# Mutating a minibinder against an Aeromicrobium HNH endonuclease

The target was an HNH endonuclease from Aeromicrobium.

Target sequence: MSTTSRFSEETRAVILARAGYCCELCGRSSRIWSGWSVHHRRPARMGGDRRPETRGAANGVLLCGSGVDGCHGWIESHPAEARGKGLILRRDEIPAEVVVELKRGAVLLDDRGGFELAA

Starting binder: NLKELIKIIKSLLRSFKKAIKEGDEEEAERLFEEITEYMEIFFKRRGKESDKDTDREFFKVAVEFVKAADEFFKAIKDR

This is the structural model for those sequences.
């Protein structure tokens, strides 16, 4: 992923803190898996994405596994269902405006690390 | 009261860093769990409505926590 699309140290820290170092989809603790990843709900292509919300906390979700295992791998192999949950967004969607279904419930995430229940 | 939560988290973070430096893995693990519990409370109470000064203070604490936690997890993983 290009540097223009990477989460800043501060934003990554806020996402990890929001998640409590647990997978936000299944709740698995970071202690029981060696790899976790901060998933971009609206993906950046190889050329990156300069729009500021690409790097905002609302676009990031902490998931266990990688692109081939865990919840991150599940998203990659089930894109239609993941899209239905708000975990994969189209290029014209704004992450803070799309509900995402997480273990804590259906929420709207904000770019400053907060969330609110959407129900 | 969000500022009080940040104060508690800062105090726990100082102890967490000390436990890591001293190699006290049981104490570090306990403090890690306690810090994440207080951070969850902070996020739940914060919602969308908090002032910028509180958010900025929390972001600094969150960065310090993640740096320490990453160091701790590296030490555990090597075992």

All structures and outcomes below came from computational predictions of the interface, and none was measured.

1. The first variant, p.Asp70Gln, changed a residue in the binder's third helix that formed a salt bridge with target Arg12. It scored far below the starting design. No reliable bound structure emerged. Glutamine can hydrogen-bond but carries no charge, so losing the ion pair was a likely cause.

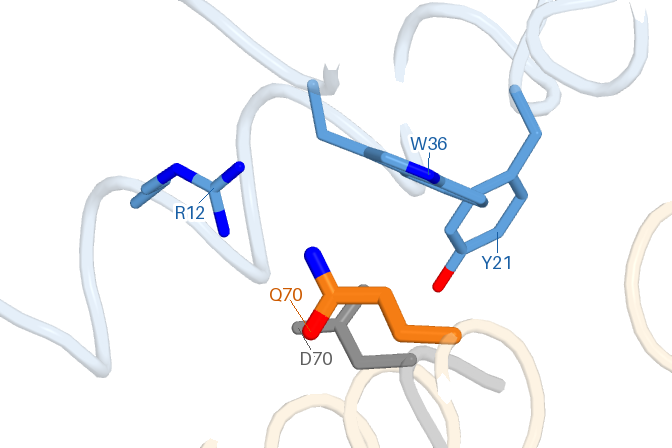
Close-up of p.Asp70Gln with target Arg12, Tyr21 and Trp36, showing the old side chain in gray, the new one in orange and target residues in blue. Throughout, dashed lines are the polar contacts of just the one model drawn; the description keeps to bonds found in a majority of the models.

2. The mutation p.Val63Ala shortened a third-helix side chain that rested against target Glu9, Glu10 and Ala13. The calculation strongly disfavored it, and the binder's placement became uncertain. Alanine's lone methyl group probably could not cover the helical surface that valine had filled.

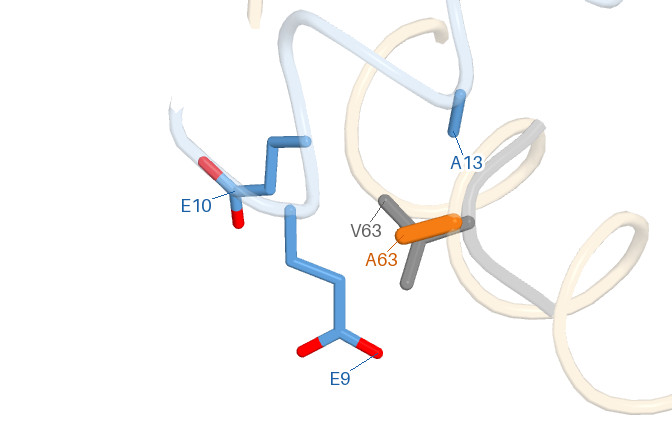
The p.Val63Ala site with target Glu9, Glu10 and Ala13.

3. In p.Val63Ala + p.Val66Ile, the same truncation was paired with a larger residue one turn along, where Val66 contacted target Ala13, Leu16 and Tyr21. The pair came out far behind, again without a dependable docking arrangement. Isoleucine did not rescue p.Val63Ala, and its own effect could not be separated.

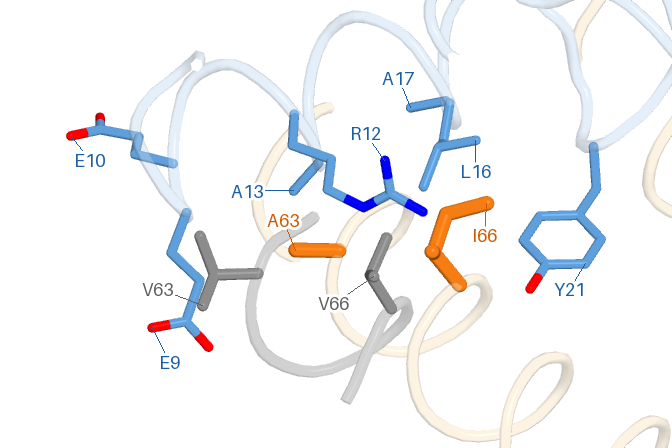
The p.Val63Ala + p.Val66Ile sites with target Glu9, Glu10, Arg12, Ala13, Leu16, Ala17 and Tyr21.

4. Near the end of the third helix, p.Lys77Asn replaced a lysine that only grazed target Ser34. This variant scored below the starting design. Asparagine brushed target Ile32 and Trp33 instead, while the binder's distant Phe43 lost contact with target Val14. The shorter side chain may have shifted how the binder sat.

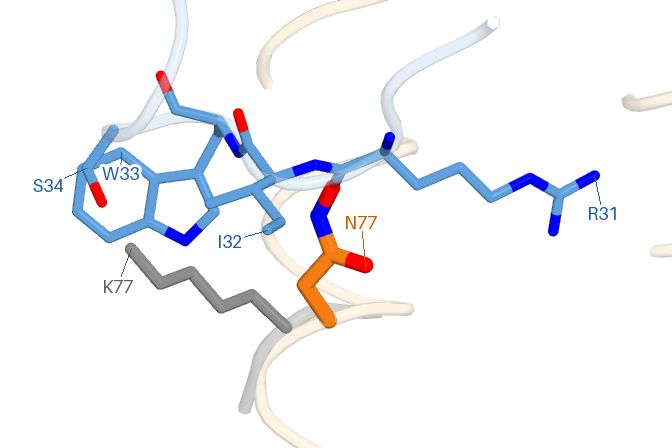
The p.Lys77Asn site with target Arg31, Ile32, Trp33 and Ser34.

5. With p.Asp70Met, the salt-bridge partner of target Arg12 became a flexible, nonpolar residue. The prediction put it far behind and gave no trustworthy complex. Polar and nonpolar replacements had now fared alike, suggesting that the negative charge mattered in the starting design.

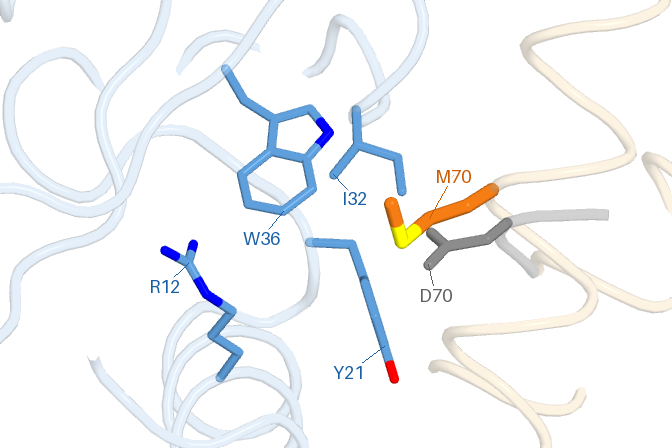
The p.Asp70Met site with target Arg12, Tyr21, Ile32 and Trp36.

6. The mutation p.Gly47Leu altered the loop between the binder's second and third helices, where glycine lightly touched target Asp110. It was heavily disfavored, and the binding geometry was unresolved. Glycine permits backbone angles that leucine adopts poorly, so the turn may have been strained or crowded.

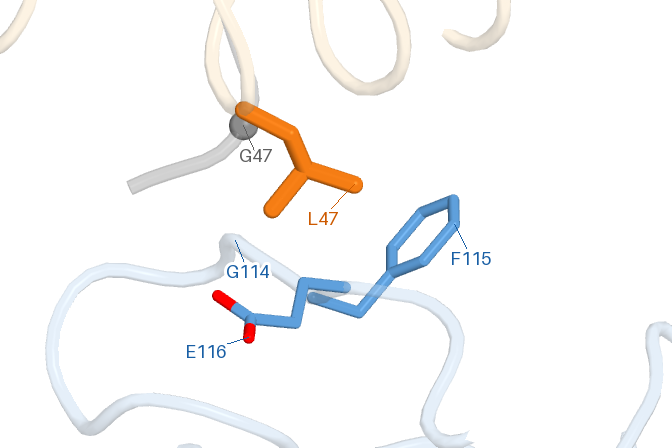
The p.Gly47Leu variant, overlaid on the earlier design's pose, with target Gly114, Phe115 and Glu116.

7. Next, p.Phe73Leu replaced a third-helix ring lying against target Tyr21 and Arg31. It came out ahead and became the best design so far. Leucine kept both contacts, and binder Lys77 gained a hydrogen bond to the backbone of target Ser30. A smaller hydrophobic residue perhaps let this end of the helix settle more closely.

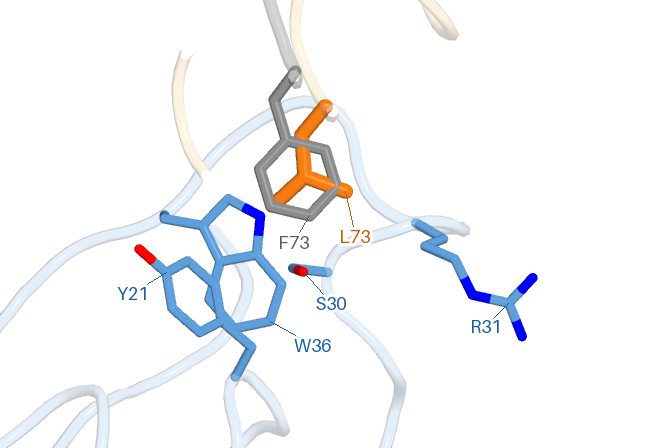
The p.Phe73Leu site with target Tyr21, Ser30, Arg31 and Trp36.

8. Early in the third helix, p.Asp55Asn neutralized an aspartate that had formed a salt bridge with target Arg112 at the start but now only skimmed it. The variant scored far below the best design so far, with no credible bound arrangement. Since asparagine is nearly the same shape, lost electrostatic attraction was the likeliest explanation.

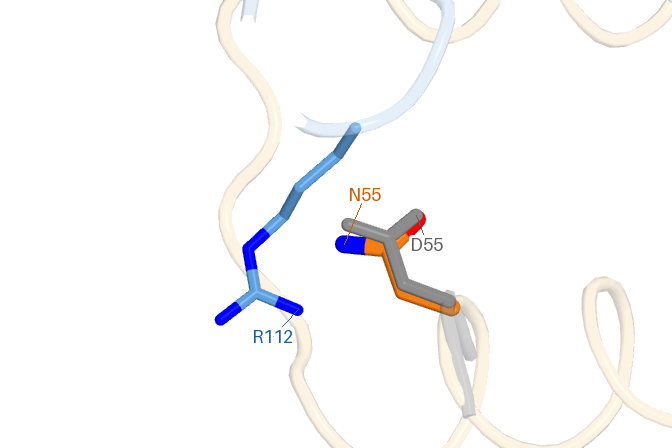
The p.Asp55Asn variant, overlaid on the earlier design's pose, with target Arg112.

9. The variant p.Glu33Asn + p.Ala69Phe changed a second-helix glutamate paired with target Arg31 and a third-helix alanine set against target Tyr21. The calculation disfavored it by a wide margin and could not place the binder reliably. The missing charge, crowding by the new ring, or both could have been responsible.

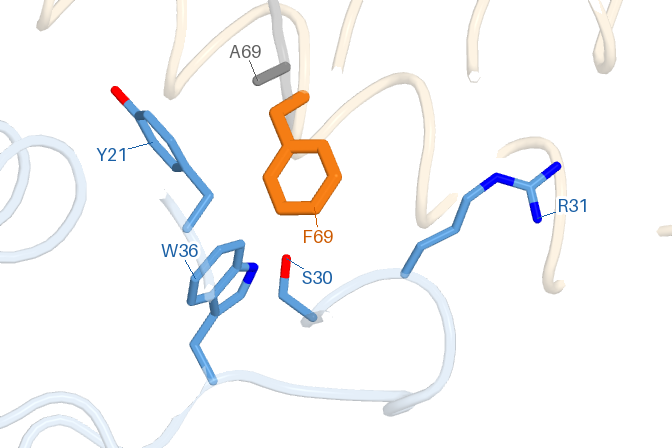
The p.Ala69Phe site with target Tyr21, Ser30, Arg31 and Trp36.

10. In the second helix, p.Phe32Asn + p.Glu33Pro replaced a ring that contacted target Tyr21 and the glutamate bridging to target Arg31. This pair fell far behind, leaving the complex uncertain. Asparagine offers little hydrophobic surface, and proline both lacks charge and interrupts helical hydrogen bonding, so neither could be blamed alone.

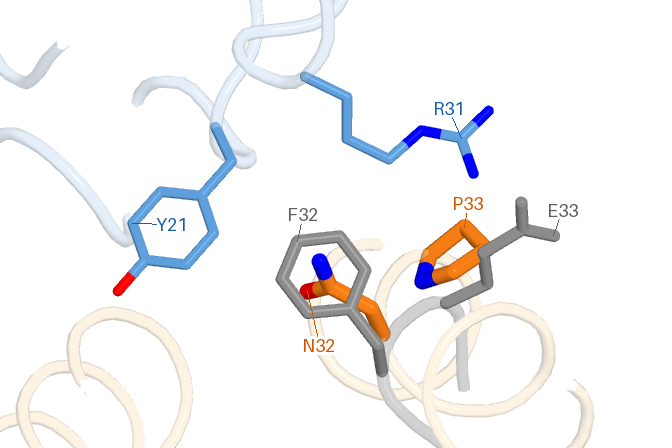
The p.Phe32Asn + p.Glu33Pro sites with target Tyr21 and Arg31.

11. The mutation p.Thr36Ala trimmed a second-helix residue nestled against target Gly20. It scored far below the best design so far. Alanine still touched Gly20 and binder Arg46 gained packing against target Arg112, but binder Lys48 left target Glu116 and binder Lys77 lost its hydrogen bond to target Ser30. Threonine's bulk, opposite a residue with no side chain, may have helped position the whole binder.

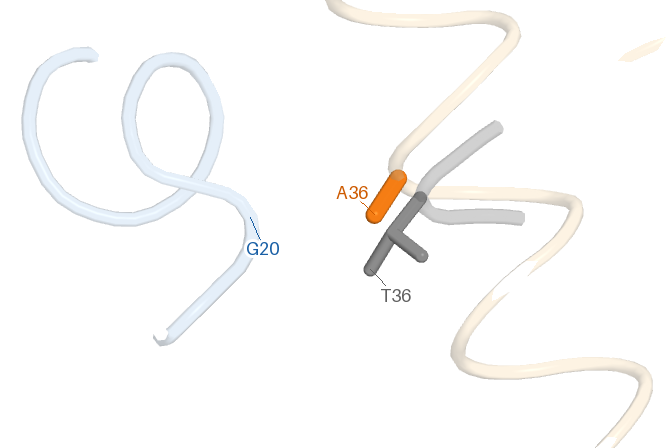
The p.Thr36Ala site with target Gly20.

12. With p.Ala69Leu, the small residue facing target Tyr21 was enlarged on its own. The calculation strongly disfavored this variant and found no convincing placement. Together with variant 9, this suggested that there was little spare room beside the tyrosine.

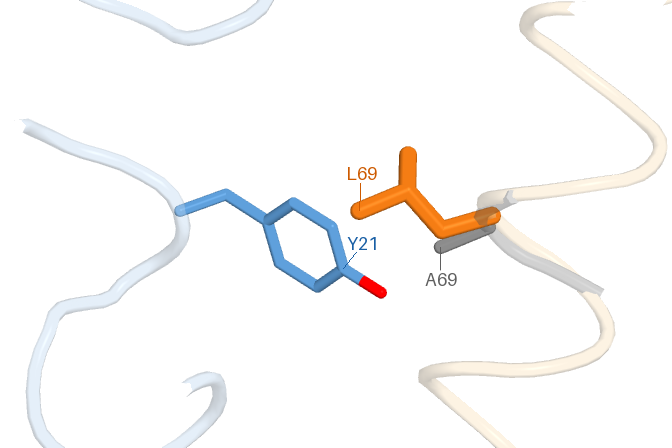
The p.Ala69Leu variant, overlaid on the earlier design's pose, with target Tyr21.

13. Near the start of the third helix, p.Lys52Glu reversed the charge of a residue with no consistent target contact. It scored above the best design so far and was carried forward. Glutamate made only glancing contact with target Arg112. Longer-range attraction may have helped, as might the favorable effect of negative charge at a helix's amino end.

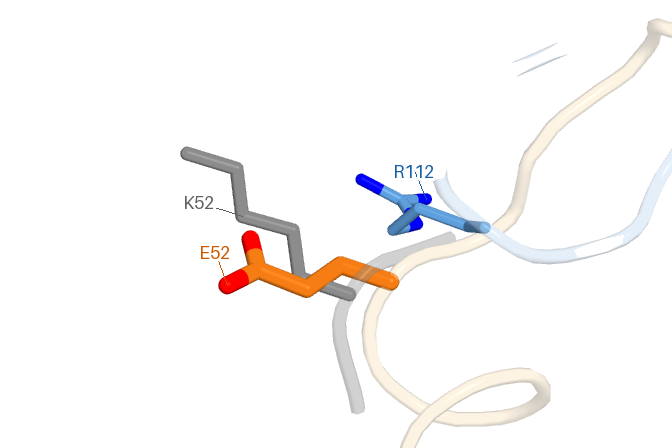
The p.Lys52Glu site with target Arg112.

14. The mutation p.Phe43Ile replaced a second-helix ring spanning target Val14, Ala17, Arg18, Gly113 and Phe115. It came out behind. Isoleucine kept all but Val14. Elsewhere, binder Thr36, Lys44 and Arg46 gained packing, while binder Asp55 lost its packing on target Arg112, and binder Val66 and Ala69 left target Tyr21. The ring's reach probably helped seat both helices.

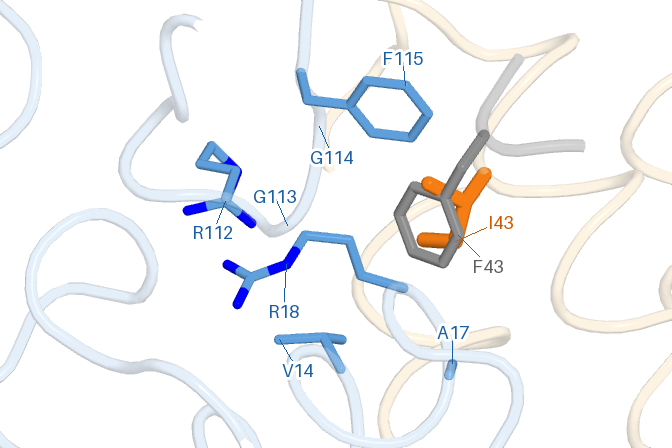
The p.Phe43Ile site with target Val14, Ala17, Arg18, Arg112, Gly113, Gly114 and Phe115.

15. At the end of the second helix, p.Arg46Leu removed an arginine that paired with target Asp110 but lay near the like-charged target Arg112. The calculation disfavored it. Leucine rested on target Arg112 and Gly114, and binder Lys44 reached target Phe115, but binder Phe58 and Ala62 lost target Ala17 and Ala13, respectively. The salt bridge seemed to be worth more than relief from repulsion.

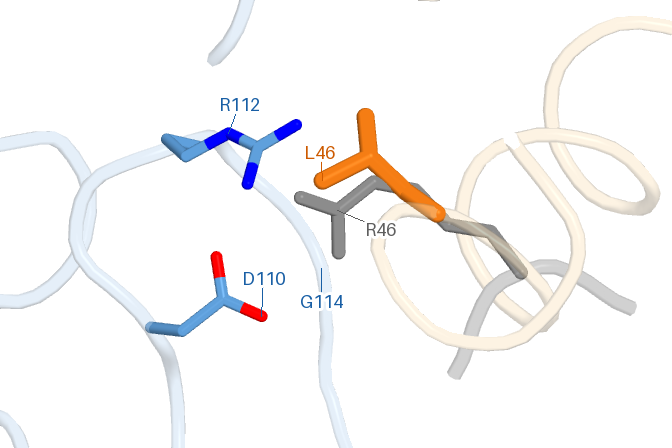
The p.Arg46Leu site with target Asp110, Arg112 and Gly114.

16. The variant p.Val66Ala shrank the residue contacting target Ala13, Leu16 and Tyr21. It was favored by the calculation and became the best design so far. Alanine retained only Ala13. Binder Thr36 gained contact with target Tyr21, whereas binder Leu73 lost its packing and binder Asp70 its hydrogen bond there; binder Asp55 also stopped packing on target Arg112. The contacts did not readily explain the gain, though crowding may have eased.

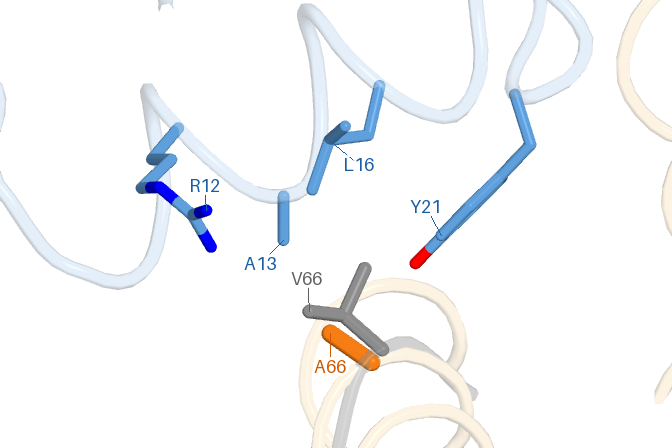
The p.Val66Ala site with target Arg12, Ala13, Leu16 and Tyr21.

17. The mutation p.Arg56Gln neutralized a third-helix residue that had no persistent target partner. It scored about level with the best design so far and was not kept. Glutamine just brushed target Glu10, consistent with a peripheral position that contributed little.

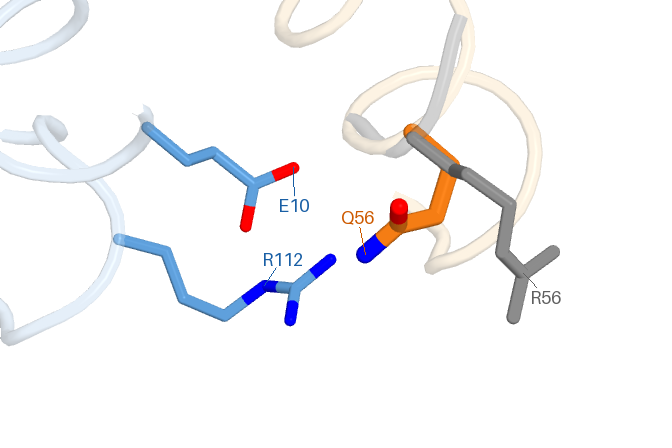
The p.Arg56Gln site with target Glu10 and Arg112.

18. In p.Glu40Val + p.Phe59Thr, the second-helix glutamate had lightly touched target Ala17, Arg18, Ala19, Gly20 and Arg104, and the third-helix ring had rested on target Val14 and Arg112. The pair came out ahead and was kept. Valine grazed the same residues except Arg104, while threonine contacted target Glu10 and Val14. Binder Phe43 gained target Gly114, and binder Asp55 packed on target Arg112 again. Smaller side chains may have allowed a closer fit, but neither mutation was tested alone.

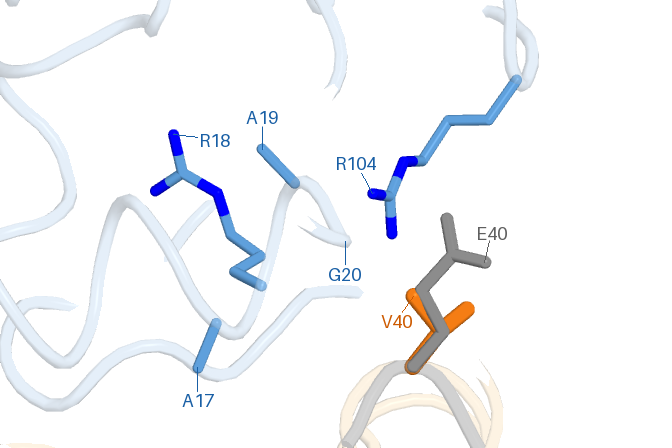
The p.Glu40Val site with target Ala17, Arg18, Ala19, Gly20 and Arg104.

The best design overall carried p.Glu40Val + p.Lys52Glu + p.Phe59Thr + p.Val66Ala + p.Phe73Leu. It scored far above the start, and its interface was predicted with confidence.

Final binder: NLKELIKIIKSLLRSFKKAIKEGDEEEAERLFEEITEYMVIFFKRRGKESDEDTDREFTKVAVEFAKAADEFLKAIKDR

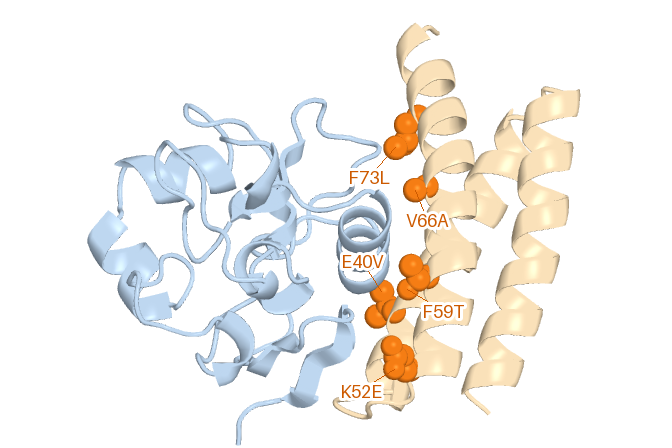
The final complex, with the target in pale blue, the binder in pale orange and the changed side chains as orange spheres.

For this target, the predictions favored close packing along the helix running from Glu9 to Ala19, using an aromatic ring at binder position 43 and valine rather than alanine at 63. Around target Gly20 and Tyr21, they favored threonine at binder position 36, alanine at 66 and 69, and leucine at 73, with Phe32 and Phe65 also meeting the tyrosine. Binder Val40 and Thr59 were supported only as a pair.

The predictions also favored complementary charges around that patch: binder Asp55 and Glu52 near target Arg112, and binder Arg46 against target Asp110. Binder Glu29 and Glu33 paired with target Arg31, though neither was tested alone. Binder Asp70 mattered early, but its salt bridge with target Arg12 was absent from the final interface.

The changes to avoid, by these calculations, were neutralizing binder positions 46, 55 or 70, adding bulk at Gly47 or Ala69, and shortening Thr36, Phe43, Val63 or Lys77.